The surface this binder covers is made of an exposed strand, the loops on either side of it, and a neighbouring group of helices. It belongs to an HK97 gp10 family phage protein, and the sequence used here may be a single domain of that protein.

Here is the target: MAGGSGRVRVDGLNKAVRALRKSGADMQDMSVLMHAIGMTVVLAARPEAPYLSGALQGTIRAGRGKTKAVVRAGSARVPYAGVEHYGWPAHNIPAHPFLTDALRSQQADIYDQLDRGLMAILAKNGLPD

And here is the starting binder, an 82-residue miniprotein: MKMYAAVVWKKPDGKILVPGYVFDENGNEDKEEAEKLRKKVLKKKKNKDEDEDEDDEVDFEDDDDEDEGIYIDLIIMFKDDD

The structures and binding outcomes we will look at all come from computation, and none has been measured.

At the outset, the binder's third strand pairs with the target's strand from Ala69 to Ala73, while its first two strands lie against the helices. Each design is built on the baseline, meaning the strongest predicted binder up to that point, and is compared with it.

We begin in the binder's second strand, with asparagine in place of Tyr21. Predicted binding is about the same. The tyrosine rests against the target's Thr100, whereas the shorter asparagine finds no lasting partner. That ring contact seems to be dispensable, and the baseline stays.

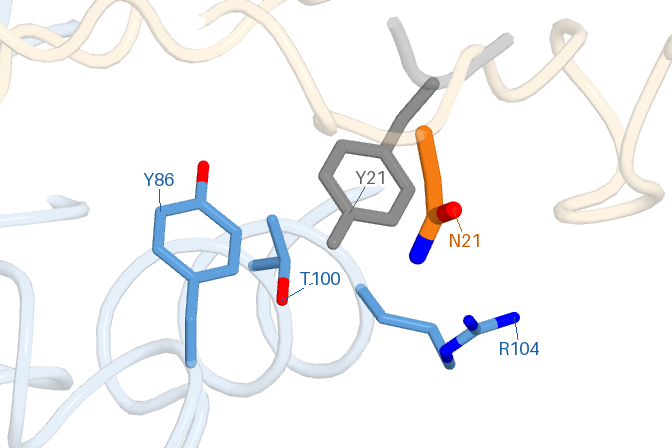
Asparagine in place of Tyr21 near the target's Tyr86, Thr100 and Arg104, with the old side chain gray, the new one orange and target residues blue. These views use one predicted model apiece and draw its polar contacts as dashes; the discussion ignores those that don't recur across predictions.

With isoleucine in place of Glu61, in the binder's long acidic loop, we have an equally good predicted binder. The glutamate only grazes the target's Arg64, and the isoleucine settles against it. A new nonpolar contact with a flexible, charged side chain is probably worth little.

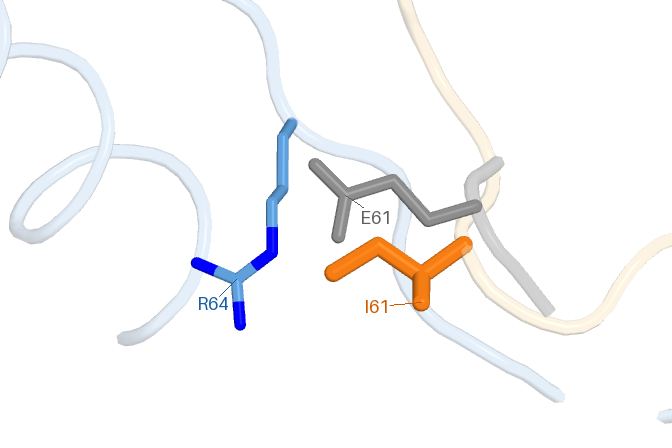
Isoleucine in place of Glu61, beside the target's Arg64.

Now take three mutations together: serine in place of Asp24, tyrosine in place of Ile72 and leucine in place of Asp73. This design is a poorer predicted binder. Loop position 24 hardly reaches the target either way, but the other two sit in the pairing strand. Ile72 nestles among the target's Ala73, Ala81, Gly82, His85 and Leu99. The bulkier tyrosine keeps the strand pairing, but trades most of those neighbours for Tyr86 and a hydrogen bond to the backbone of Gly82. Leucine at 73 still touches the target's Val70 and Arg72, but cannot make aspartate's salt bridge to that arginine. Either loss could explain the decline, and we cannot separate them.

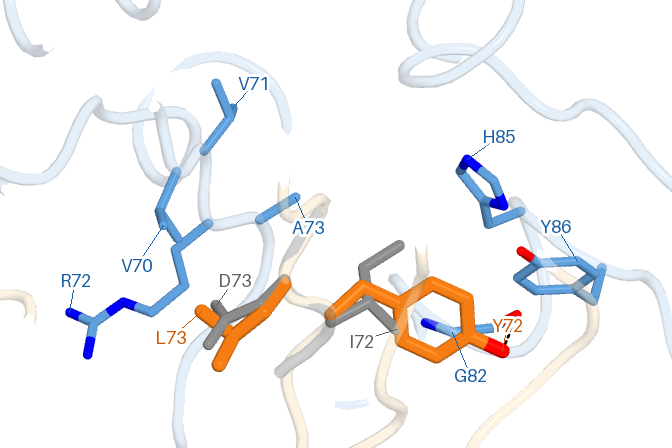
Tyrosine in place of Ile72 and leucine in place of Asp73, with the target's Val70 to Ala73, Gly82, His85 and Tyr86.

Tyrosine in place of Glu25, in a binder loop, makes no real difference to the prediction. Both side chains lean on the target's Tyr111, so the aromatic ring brings no new partner.

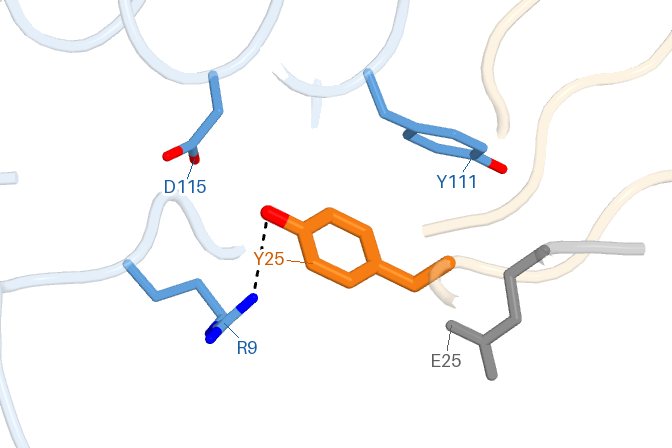
Tyrosine in place of Glu25, with the target's Arg9, Tyr111 and Asp115.

Back in the third strand, glutamate in place of Ile76 gives a far poorer predicted binder. The isoleucine pairs its backbone with the target's Ala69 and fits its side chain against Ala69 and Leu103. With glutamate, the complex has no reliable predicted arrangement, so there are no new contacts to describe. The likely cause is the cost of stripping water from a charge and burying it among nonpolar groups.

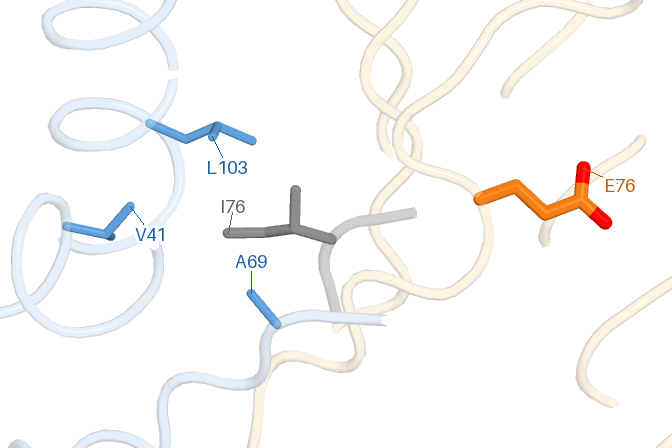
Glutamate in place of Ile76, laid onto the earlier design's pose, with the target's Val41, Ala69 and Leu103.

At the same position, phenylalanine in place of Ile76 is neither a better nor a poorer predicted binder. It keeps the isoleucine's contacts and extends to the target's Ile37 and Val41, while the binder's Phe23 loses touch with Leu103. The site apparently has room for a larger hydrophobic group, without rewarding it.

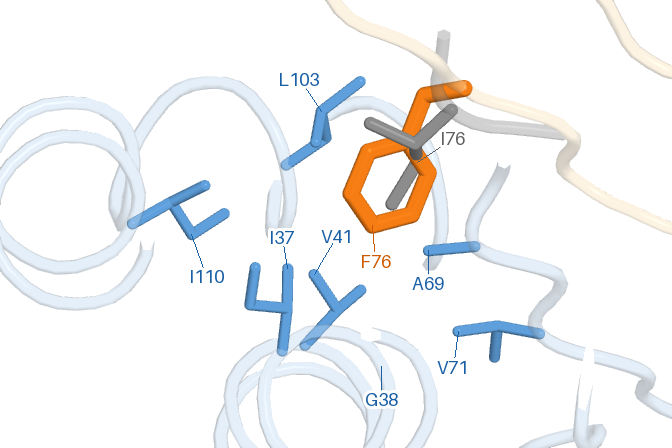
Phenylalanine in place of Ile76, among target residues including Ile37, Val41, Ala69 and Leu103.

Serine in place of Glu57, in the acidic loop, leaves predicted binding where it was. Both residues merely brush the target's Arg64 and Gly65, which suggests that this particular negative charge contributes little.

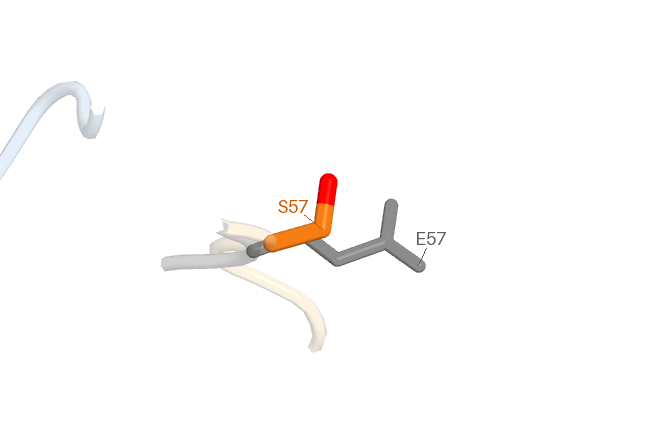
Serine in place of Glu57, with no target residue near enough to be drawn.

The next design combines three loop mutations: alanine in place of Glu29, threonine in place of Val58 and leucine in place of Ile70. It is a comparable predicted binder. Alanine gives up a salt bridge to the target's Arg104. Threonine, shaped much like valine, stays against the target's Gly63 and Val70 and exchanges Lys68 for Arg64. Leucine preserves both the backbone hydrogen bond to the target's Ser75 and the contact with Pro79. In this combination, at least, the salt bridge can be spared.

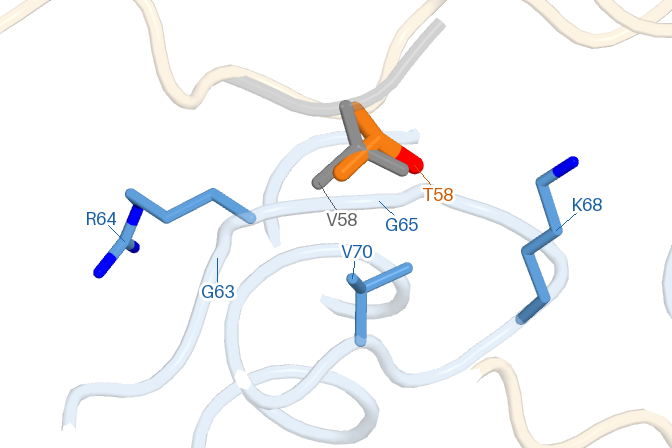
Threonine in place of Val58, with the target's Gly63, Arg64, Gly65, Lys68 and Val70.

What about threonine in place of Glu29, isoleucine in place of Phe60 and leucine in place of Asp65? Again the prediction holds level. The salt bridge to the target's Arg104 goes, as before. Phe60 spreads across the target's Arg61, Ala62, Gly63, Val70 and Arg72, and the isoleucine holds on to none of them. Leucine at 65, meanwhile, picks up Arg61. It may compensate, or this loop may matter less than its broad footprint suggests.

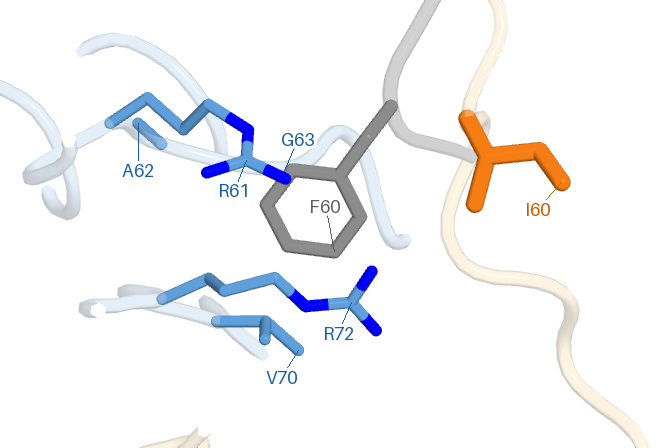
Isoleucine in place of Phe60, with the target's Arg61, Ala62, Gly63, Val70 and Arg72.

Leucine in place of Ile76 yields a predicted binder on a par with the baseline. It retains the pairing with the target's Ala69 and the side-chain contacts with Ala69 and Leu103. Taken with phenylalanine and glutamate, this implies that the position needs hydrophobic character more than one exact shape.

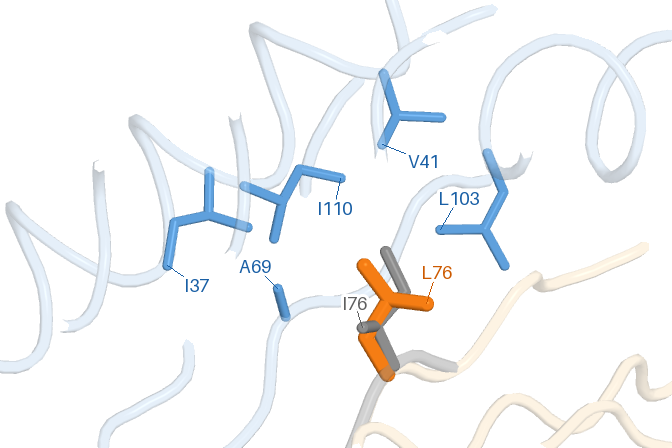
Leucine in place of Ile76, with the target's Ile37, Val41, Ala69, Leu103 and Ile110.

Then come arginine in place of Asp24, valine in place of Phe60 and methionine in place of Leu74. Predicted binding is essentially unchanged. Position 24 still only skims the target's Gln107 and Tyr111, despite the reversed charge. Valine keeps just Gly63 and Arg72 from the phenylalanine's patch on the target. In the third strand, methionine does what leucine does, pairing with the target's Val71 and lying against Leu99 and Leu103, as we might expect of a flexible nonpolar substitute.

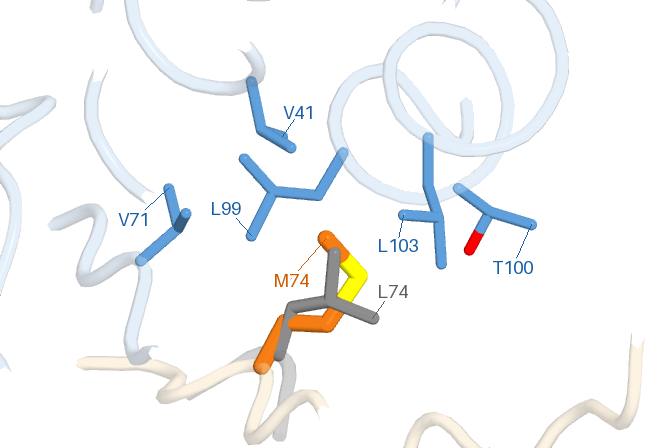
Methionine in place of Leu74, with the target's Val41, Val71, Leu99, Thr100 and Leu103.

Serine in place of Trp9, tyrosine in place of Asp24 and methionine in place of Phe78 together make a poorer predicted binder. From the first strand, Trp9 covers the target's Gly82, Val83 and Tyr86, while the small serine scarcely reaches Tyr86. At the far end of the third strand, Phe78 sits among the target's Leu13, Ile37, Ile110 and Leu114, and methionine keeps only the two leucines. Tyrosine at 24 makes no lasting contact. The loss of hydrophobic coverage is a plausible cause, though no single mutation can be blamed. Our baseline is still the starting binder.

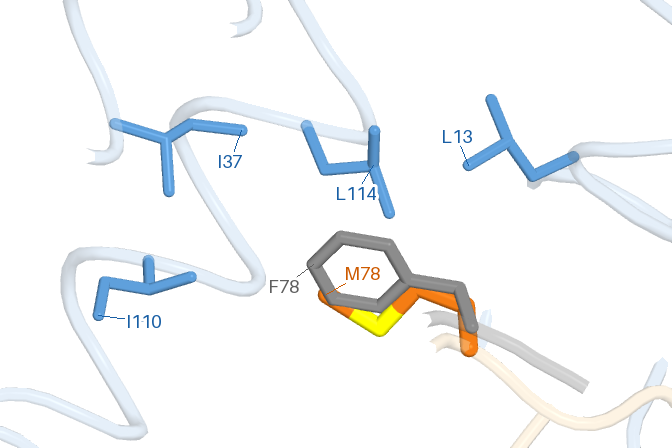
Methionine in place of Phe78, with the target's Leu13, Ile37, Ile110 and Leu114.

In the loop leading into the third strand, we put lysine in place of Ile70. The result is a better predicted binder. Isoleucine touches the target's Pro79 and makes a backbone hydrogen bond with Ser75. Lysine loses that bond, but lies along Ser75, Ala76 and Pro79. Elsewhere, the binder's Val7 gains a backbone hydrogen bond to the target's Tyr86. No salt bridge appears, so the benefit may come from a long side chain that covers more of the loop while its charged tip stays in water. This becomes the baseline.

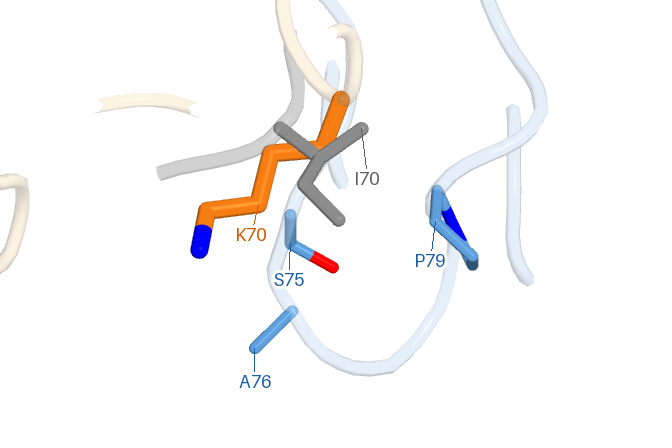
Lysine in place of Ile70, with the target's Ser75, Ala76 and Pro79.

On that background, isoleucine in place of Glu25 is an equivalent predicted binder. Like glutamate and tyrosine, it rests on the target's Tyr111. A more hydrophobic side chain seems to add nothing here, and the glutamate stays.

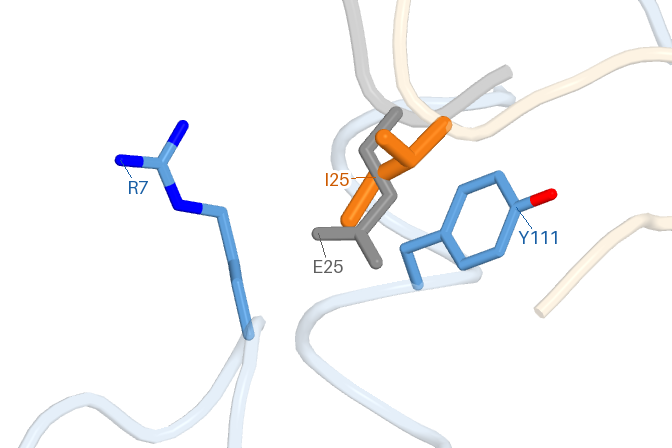
Isoleucine in place of Glu25, with the target's Arg7 and Tyr111.

Moving to the second strand, glutamate in place of Pro19 produces a better predicted binder. Both residues lie against the target's Tyr86, so the local contacts do not explain the gain. Farther away, the backbone hydrogen bond between the binder's Asp59 and the target's Arg64 returns, but it also returned with isoleucine at 25, to no benefit. One possibility is that the strand is more regular without proline, which has no backbone amide hydrogen to donate. Glu19 joins Lys70 in the baseline.

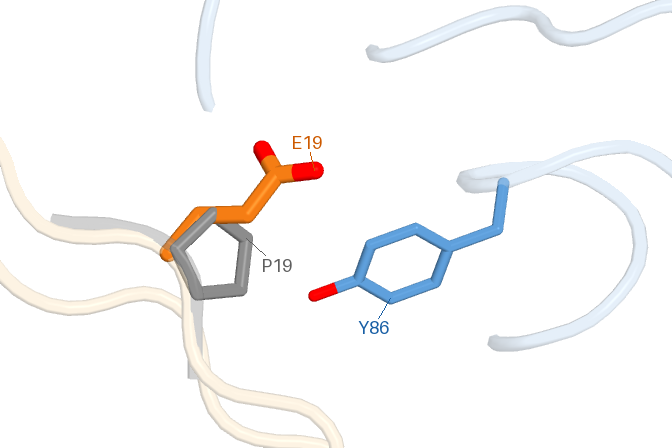
Glutamate in place of Pro19, beside the target's Tyr86.

To this we add leucine in place of Tyr4, asparagine in place of Tyr21 and arginine in place of Glu25. The combination is a better predicted binder and becomes the baseline. Position 4, in the first strand, has no lasting contact with the target before or after. Tyr21 here touches the target's Thr100 and Arg104, and asparagine replaces those contacts with a hydrogen bond to Arg104. Arginine at 25 keeps the contact with the target's Tyr111, and adds a salt bridge to Asp115 and a hydrogen bond to the backbone of Val10, although it comes near the like charge of Arg9. Those polar interactions are an appealing explanation, since asparagine alone did nothing for the starting binder. But the arginine is never tested alone, so the credit belongs to the group.

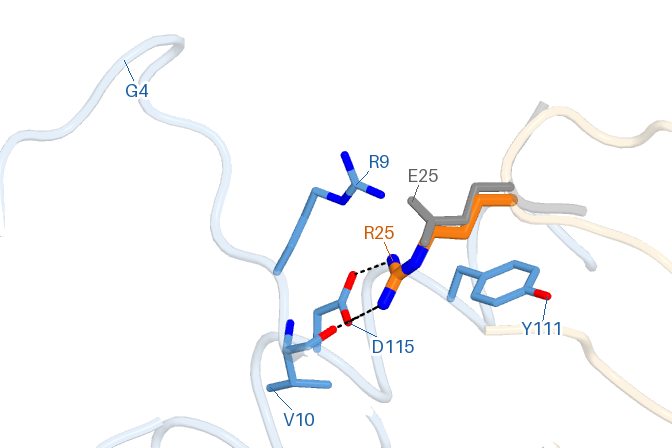
Arginine in place of Glu25, with the target's Gly4, Arg9, Val10, Tyr111 and Asp115.

That design is the best overall, and a far better predicted binder than the one we started with. It carries Leu4, Glu19, Asn21, Arg25 and Lys70. Its interface is modelled with confidence, and in it Glu19 now hydrogen bonds to the target's Thr100.

Here is its sequence: MKMLAAVVWKKPDGKILVEGNVFDRNGNEDKEEAEKLRKKVLKKKKNKDEDEDEDDEVDFEDDDDEDEGKYIDLIIMFKDDD

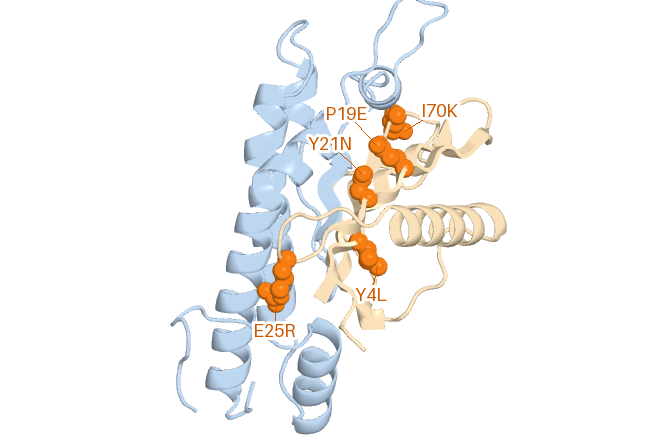
The whole final complex, with the target pale blue, the binder pale orange and the side chains that differ from the start as orange spheres.

So what does this target want? The predictions favor a binder strand that pairs with the target's Ala69, Val71 and Ala73 and lays hydrophobic side chains against the helices. The clearest case is binder position 76, where isoleucine, leucine and phenylalanine all serve and a negative charge should be avoided. Position 74 accepts leucine or methionine. On the evidence of combined mutations only, they favor keeping isoleucine at 72, aspartate at 73 opposite the target's Arg72, and large aromatic rings at 9 and 78.

Around that core, they favor lysine over isoleucine at 70 and glutamate over proline at 19. They also favor arginine at 25, within reach of the target's Asp115, as part of a set with Leu4 and Asn21. Binder positions 29, 57, 60 and 61 look forgiving, and simply making the rim more hydrophobic, at 25 or 61, brings no predicted gain.